Designing a minibinder against 5-formyltetrahydrofolate cyclo-ligase

A phenylalanine on a short strand marks the binding site on this target, 5-formyltetrahydrofolate cyclo-ligase from Alphaproteobacteria. The site also takes in a proline-bearing loop, a tyrosine-glycine loop and the first helix. The binder has 63 residues and three helices. All structures and changes in binding here come from computation, not experiment.

Target sequence: MSDLERRKAKARSDGYAARARAHAAGFGAARQAAGHALRVLAGAPAARVVAGYLPIRTEIDPRPGMLALHGLGYTVCVPVIEAPAHPLLFRVWKPEVALVPGPFKVLIPAEGDWIEPDALLVPLIAFDDEGHRLGYGGGFYDRTLHALRAHRVVRAYGFAYEGQHVPEVPRGLTDAPLDAVVTETGARLPAAR

Starting binder sequence: MKKEEIMSYILNYLLQYGVDGLDKEDQYDFFRFLSKTYDFTFEEFLEYLEEVKKFIEENGLLR

Co-folded model of the target and the binder:
């Protein structure tokens, strides 16, 4: 493994532990973060199709936000993994849709139209003040953002517990940037570049 | 590199679900998933899985 991959693996291990602590302590955090996500999306009026995700393990739960967005008339979708090294597909999500297991034990809608999002709530392990994120290592969101941004304007918002903040995320040249990170404490815009 | 990419998927799965997170049926299903993109054998998958477990242990990457 390269030195970068080793540093990322260590950072992921530390990040999973930090997220688990935040998850255990984060009573009400998902609802608070949902409110901040709604405010951020209200500031991006061209965004009408919003990708959430169905949370696994200790991810901050975006479903309160997804439900609120659906009730406000947004189209909500969730990622579906097609294959290794491919961009994510997205399927329309509605509150009562039947869910089935997909790759990596992630639940996916059993039915619904395939769609491309205008904005995404992006799960992550860690983030820094510059808007870099440490993802799960499959490169799915990086590939997805590169593919979408090739032909449309897309907003990428990290969705995380505040406790997942680190001073610096190890990163490579192919990592796709976030427009902001939303936590239970508010929206964090990247430092000026 | 095919091998490094496959091992990265295995590593990241085990970091999330624990070193014992792939039981024998899950191992074959995960191999089938990786085979959508990578041309390799189940025997190679098992070798890579053991290499990843050793890497995790040597580097203290699980709690």
């Amino acid at each position: 493994m390269s030195d970068l991959e080793r540093r990322k693996a260590k950072a992921r291990s530390d990040g999973y532990a930090a997220r688990a602590r935040a998850h255990a302590a984060g009573f009400g955090a998902a609802r608070q973060a949902a409110g901040h996500a709604l405010r951020v999306l209200a500031g991006a009026p061209a965004a009408r199709v919003v990708a959430g995700y169905l949370p696994i393990r200790t991810e901050i739960d975006p479903r309160p936000g997804m439900l609120a967005l659906h009730g406000l008339g947004y189209t909500v979708c969730v990622p579906v993994i097609e294959a290794p090294a491919h961009p994510l597909l997205f399927r329309v999500w509605k509150p009562e849709v039947a869910l089935v297991p997909g790759p990596f034990k992630v639940l996916i809608p059993a039915e619904g139209d395939w769609i491309e999002p205008d904005a995404l709530l992006v799960p992550l392990i860690a983030f820094d003040d510059e808007g870099h994120r440490l993802g799960y290592g499959g490169g799915f969101y990086d590939r997805t953002l590169h593919a979408l941004r090739a032909h449309r304007v897309v907003r990428a918002y990290g969705f995380a517990y505040e406790g997942q903040h680190v001073p610096e995320v190890p990163r490579g040249l192919t990592d796709a940037p976030l427009d902001a990170v939303v936590t239970e404490t508010g929206a964090r815009l990247p430092a000026a570049r | 590199m095919k091998k490094e990419e496959i091992m990265s998927y295995i590593l990241n799965y085990l970091l999330q679900y624990g070193v014992d997170g792939l039981d024998k049926e899950d191992q074959y299903d995960f191999f089938r998933f990786l085979s959508k993109t990578y041309d390799f054998t189940f025997e190679e998958f098992l070798e890579y899985l053991e290499e990843v477990k050793k890497f995790i242990e040597e580097n203290g990457l699980l709690r």

Every swap is made in the binder. Each variant is compared with the working design, the best so far, which at first is the starting binder.

What is the predicted effect of Tyr9Phe with Thr37Met on binding?

Result: Negative. Binder Tyr9, on helix 1, hydrogen-bonds to the backbone of target Ala85 and Gly138. Phenylalanine keeps the packing against target Pro84, Gly138 and Phe140 but has no hydroxyl for those bonds. On helix 2, methionine reaches target His86 while giving up threonine's bond to the Pro84 backbone. Either missing hydroxyl could explain the loss, and the working design stays.

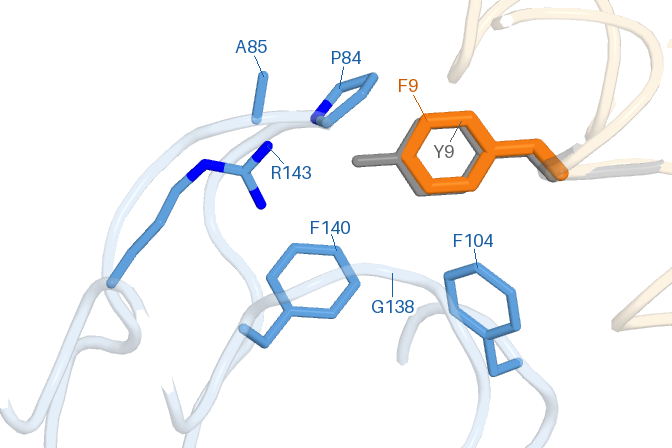
Tyr9Phe near target Pro84, Ala85, Gly138 and Phe140, with the old side chain gray, the new one orange and target residues blue. Throughout, dashed lines are the polar contacts of just the one model drawn; the text follows the consensus of the predictions, so the two can differ.

In what direction, if any, would Leu15Phe with Phe33Tyr move predicted binding?

Result: Downward, and steeply. The variant has no reliable docked position and is dropped. In the working design, Leu15 on helix 1 touches target Ala9 and Tyr16, while Phe33 on helix 2 nestles among target Ile81, Ala83, Pro84, Pro103 and Phe104. That greasy pocket may reject a hydroxyl, or the larger ring at 15 may not fit.

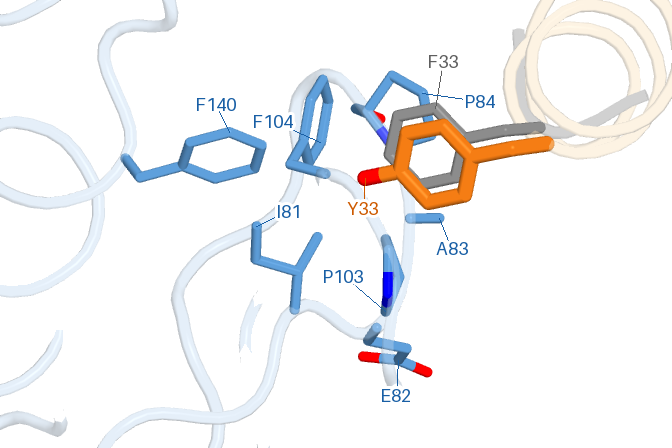
Phe33Tyr among target Ile81, Ala83, Pro84, Pro103 and Phe104.

Is the modelled interaction likely to be reinforced by Leu11Lys with Lys36Tyr?

Result: No, likely badly undermined. Binder Leu11, on helix 1, originally rests against target Met1, and Lys36, on helix 2, against target Ala83. One swap puts charge into a nonpolar contact, and the other replaces a flexible chain with a rigid ring. No credible complex emerges to show which matters, and neither is kept.

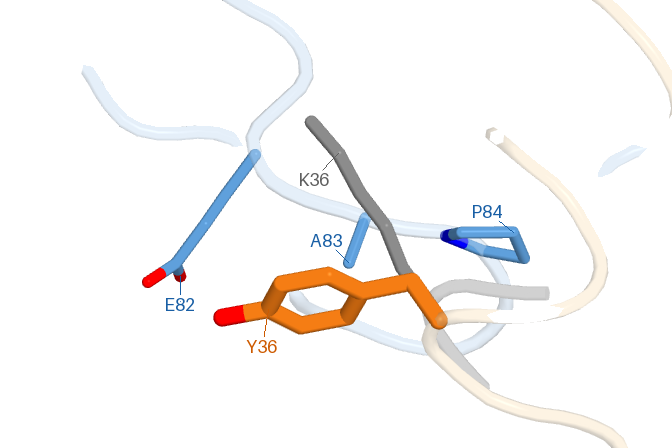
Lys36Tyr beside target Glu82, Ala83 and Pro84.

Is the Asn12Ile, Asp26Gln variant predicted to bind less or more avidly than the working design?

Result: Far less avidly, so it is set aside. Binder Asn12, on helix 1, hydrogen-bonds to the backbone of target Tyr136, whereas isoleucine meets target Phe140 in a shifted pose. Neutral glutamine on helix 2 loses Asp26's salt bridge to target Lys105. Binder Tyr9 also leaves target Gly138, and Leu11 leaves target Met1. New contacts, including a salt bridge from binder Glu4 to target Arg12, apparently do not compensate.

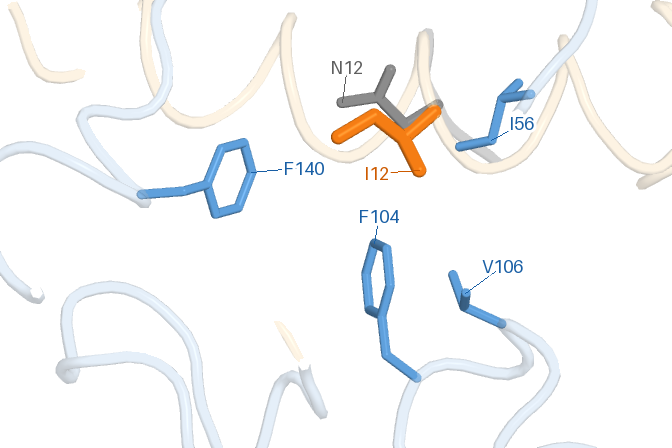
Asn12Ile near target Ile56, Phe104 and Phe140, with the old binder laid onto the new pose.

With Asn12Leu and Arg63Ile, is the binder expected to become less sticky toward the target?

Result: Yes, much less sticky. The variant finds no dependable binding position and is discarded. Binder Arg63, at the chain's end, has no lasting target contact to lose, so suspicion falls on position 12. Like isoleucine, leucine brings a branched, nonpolar side chain that may crowd the target's Tyr136 loop.

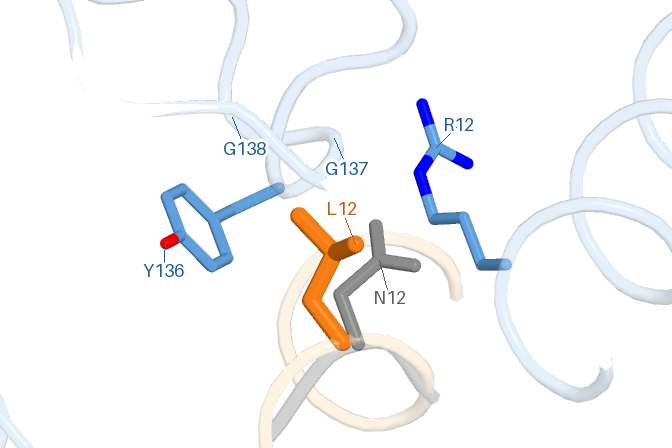
Asn12Leu near target Arg12, Tyr136, Gly137 and Gly138, with the variant laid onto the earlier design's pose.

What is the computed verdict on Phe33Met with Thr37Ile?

Result: Strongly unfavourable, with much weaker binding. Both original binder residues touch target Pro84. Methionine removes the flat ring from the neighbouring pocket, and isoleucine cannot make threonine's hydrogen bond to the proline backbone. Together they may loosen helix 2, although no trustworthy pose is available to confirm it. The working design is unchanged.

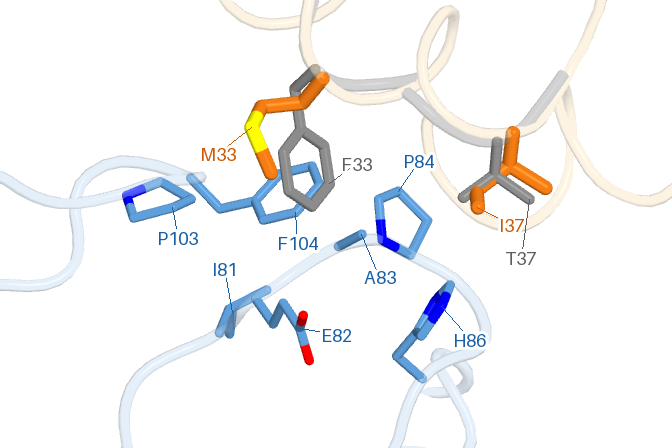
Phe33Met and Thr37Ile near target Ile81, Pro84, His86, Pro103 and Phe104.

How would you describe the predicted effect of Phe33Tyr with Lys36Arg?

Result: Sharply negative, with no convincing bound arrangement, so neither swap stays. Arginine preserves the binder's positive charge beside target Ala83 and seems the milder change. Tyrosine at 33 has now fared badly with different partners, which suggests that the pocket between target Pro84 and Phe104 has no use for a polar tip.

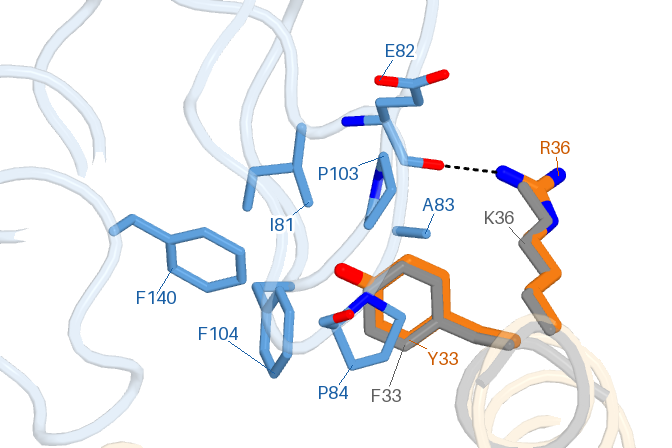
Phe33Tyr and Lys36Arg near target Ile81, Glu82, Ala83, Pro84 and Phe104.

Which way, if at all, would Gln16Ala with Thr37Ser move modelled binding?

Result: No direction; it stays about put, and the working design stands. Binder Gln16, on helix 1, lies against target Tyr16, Arg57 and Tyr136 and hydrogen-bonds to target Arg19. Alanine retains only the Tyr16 contact and a main-chain bond to Arg57, hinting that glutamine's side chain adds little overall. Serine keeps both the packing and the hydrogen bond at target Pro84, so threonine's methyl group appears dispensable.

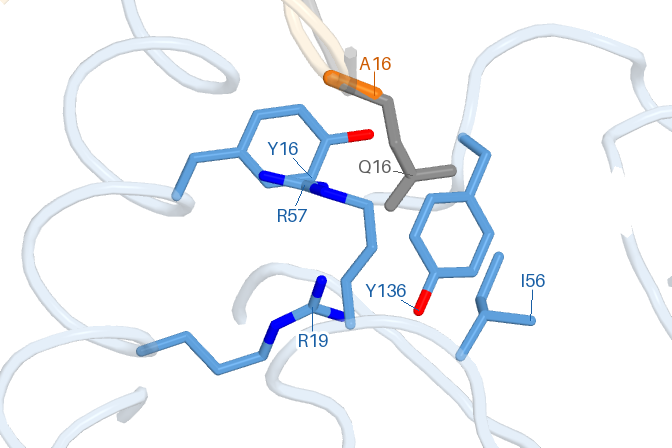
Gln16Ala near target Tyr16, Arg19, Ile56, Arg57 and Tyr136.

Are Gln16Leu and Lys36Tyr likely to reinforce the predicted interaction?

Result: No, they likely undermine it severely. The variant cannot be placed with confidence and is dropped. Leucine gives up the bond to target Arg19, but so does alanine, without evident harm. Its branching might fit poorly, or the fault may lie with the binder's tyrosine at 36, which also features in an earlier large loss.

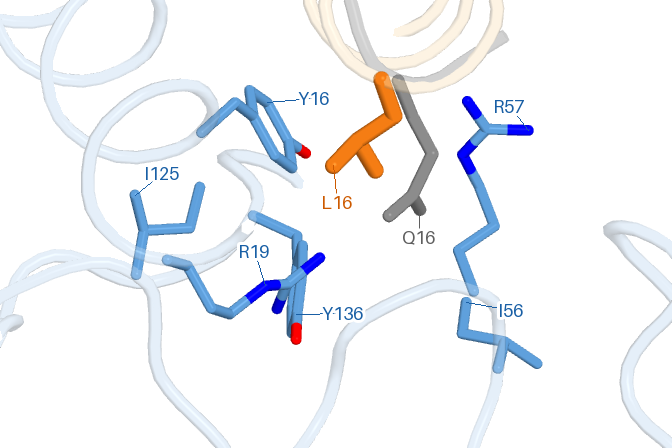
Gln16Leu near target Tyr16, Arg19, Arg57 and Tyr136, with the variant laid onto the earlier design's pose.

Should the Gln16Met, Arg63His variant bind less or more avidly than the working design, by prediction?

Result: More avidly, and it becomes the working design. Methionine loses the bond to target Arg19 but keeps touching target Tyr16 and Tyr136 and newly reaches Ile56 and Phe104. A flexible, unbranched chain plausibly suits this nonpolar recess. Binder His63 also meets target Ala17, so the credit may be shared. Nearby, binder Asn12 gains a bond to the target Gly137 backbone, and Tyr17 settles against target Phe104.

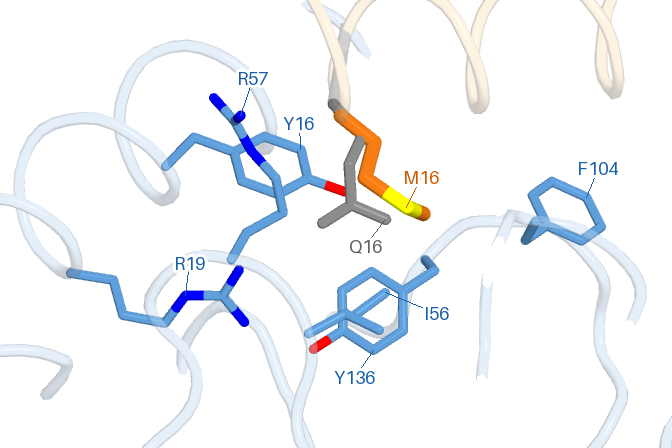
Gln16Met among target Tyr16, Ile56, Arg57, Phe104 and Tyr136.

Do Ser8Lys and Phe33Trp make the modelled binder less sticky?

Result: Yes, far less sticky, and both are rejected. Binder Ser8, on helix 1, only grazes target Glu5 and Gly137, but lysine needs much more room. Tryptophan likewise may outgrow the pocket that holds binder Phe33. With no reliable pose, both explanations remain guesses.

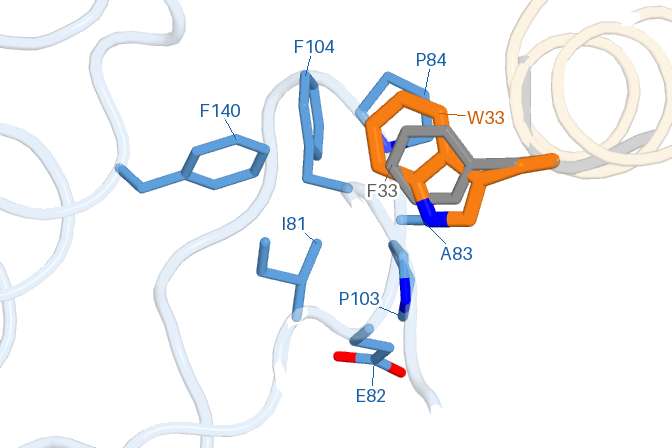
Phe33Trp near target Ile81, Pro84, Pro103 and Phe104, with the variant laid onto the earlier design's pose.

What is the predicted verdict on Asn12Ala with Asn59Glu?

Result: Favourable: binding improves, and both swaps join the working design. Alanine surrenders asparagine's bonds to the backbone of target Tyr136 and Gly137 and merely brushes the area. Binder Leu15 gains packing against target Arg12, and Leu34 against target Pro84. Given the isoleucine and leucine results, a small residue at 12 may let the binder seat better. Glu59, on helix 3, lightly touches target Arg6, where asparagine makes no lasting contact, so charge attraction could contribute too.

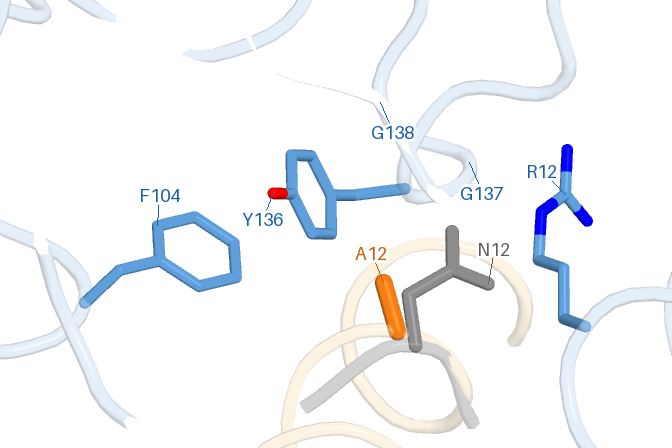
Asn12Ala near target Arg12, Phe104, Tyr136, Gly137 and Gly138.

On this updated working design, what is the computed effect of Ser8Lys with Phe33Trp?

Result: Strongly negative, and the pair is again left out. The binder adopts a different pose. Its tryptophan lies against target Gly102 and Pro103, without phenylalanine's contacts to Ile81, Ala83, Pro84 and Phe104. Its lysine skims target Pro84, whereas serine sits by Gly137. This fits a ring too large for the pocket, though lysine could also drive the move.

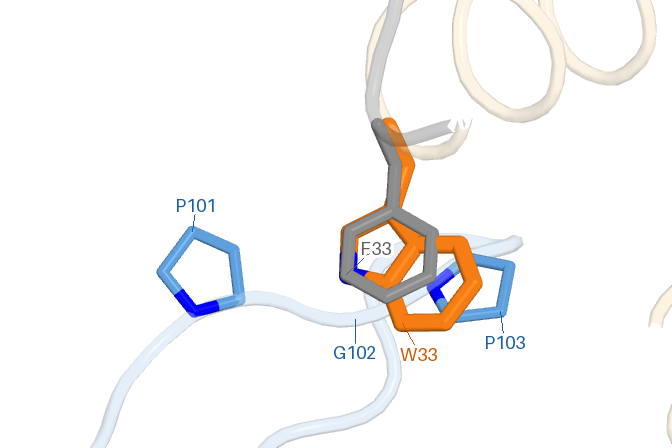
Phe33Trp beside target Pro101, Gly102 and Pro103, with the old binder laid onto the new pose.

In what direction, if any, would Met16Gln with Phe30Met shift predicted binding?

Result: Downward, so the working design holds. Glutamine recovers its bond to target Arg19 but loses methionine's contacts with target Phe104 and Tyr136. Binder Phe30, on helix 2, also leans on Phe104, and its replacement makes no lasting target contact. Uncovering that ring probably costs more than is gained from binder Tyr13 bonding to target Lys105 and Phe55 touching target Ala9.

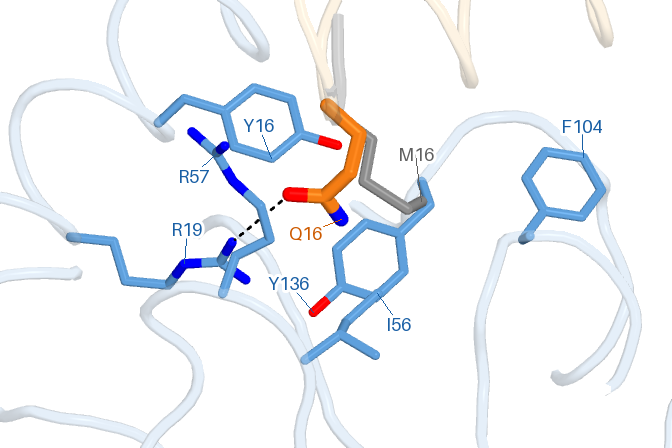
Met16Gln near target Tyr16, Arg19, Arg57, Phe104 and Tyr136.

Is the computed interaction likely to be reinforced by Tyr9Leu with Leu61Ala?

Result: No, likely greatly undermined, and neither is adopted. Leucine at 9 still touches target Pro84 and Phe140 but, like phenylalanine, cannot bond to the Ala85 and Gly138 backbone. It also loses the Gly138 packing. In the binder's tail, alanine keeps a main-chain bond to target Ser13 but sheds Leu61's packing against target Ala9, Lys10 and Ser13. Binder Leu34 slips off Pro84 too. Weakening separate anchors at once may explain the size of the drop.

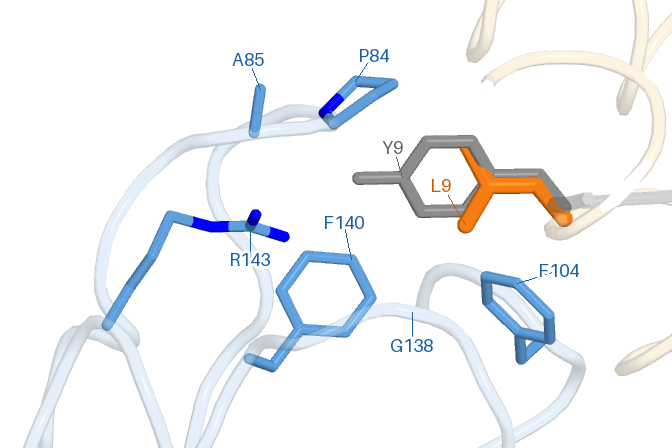
Tyr9Leu near target Pro84, Ala85, Gly138 and Phe140.

Is the Leu15Glu, Met16Glu variant expected to bind less or more avidly than the working design?

Result: About equally avidly, so the working design remains. Binder Glu15 keeps leucine's packing against target Arg12 and Tyr16 and adds a salt bridge to Arg12. Binder Glu16 pairs with target Arg19 and Arg57 and hydrogen-bonds to Tyr16, but leaves Phe104 and Tyr136. The charge pairs may just offset the lost packing and the cost of stripping water from the acids.

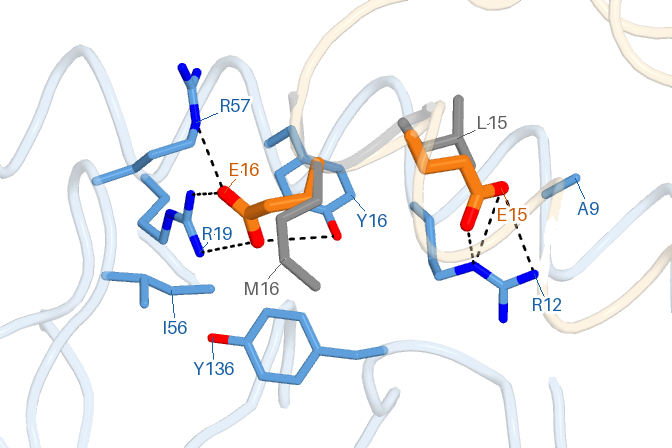
Leu15Glu and Met16Glu near target Arg12, Tyr16, Arg19 and Arg57.

The best design overall carries Asn12Ala, Gln16Met, Asn59Glu and Arg63His. It is predicted to bind far better than the starting binder, with a confidently modelled interface.

Final binder sequence: MKKEEIMSYILAYLLMYGVDGLDKEDQYDFFRFLSKTYDFTFEEFLEYLEEVKKFIEEEGLLH

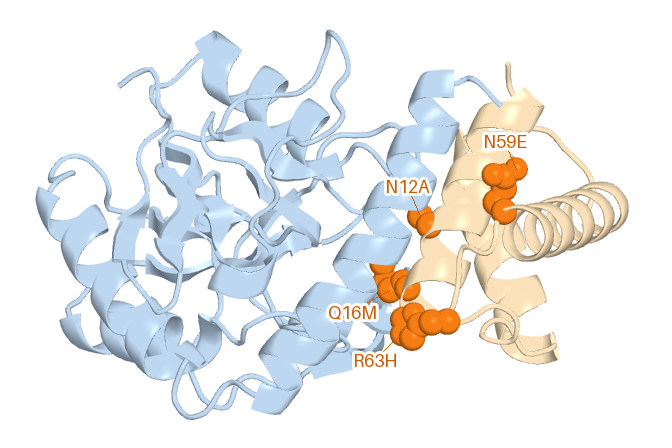
The whole final complex, with the target pale blue, the binder pale orange and side chains that differ from the start as orange spheres.

The predictions favor a binder that surrounds target Phe104 and Pro84 with closely fitting, largely nonpolar side chains. Binder Tyr13, Met16, Tyr17, Phe30 and Phe33 cover Phe104, while Tyr9, Phe33, Leu34, Thr37 and Tyr38 gather around Pro84. Hydroxyls belong where they reach target backbone: tyrosine at binder position 9, and threonine or serine at 37. Binder Leu11, Phe55 and Leu61 hold the start of the target chain, and Asp26 pairs with target Lys105.

Because swaps come in pairs, single-position preferences remain inferences. Binder position 33 seems to need phenylalanine, and 12 a small residue. Methionine is favored at 16, though glutamates at 15 and 16 together do about as well beside the target's arginines. The predictions discourage bulky branched residues at 12, tyrosine at 36, any tested replacement of Phe33, and loss of the hydroxyls at 9 and 37.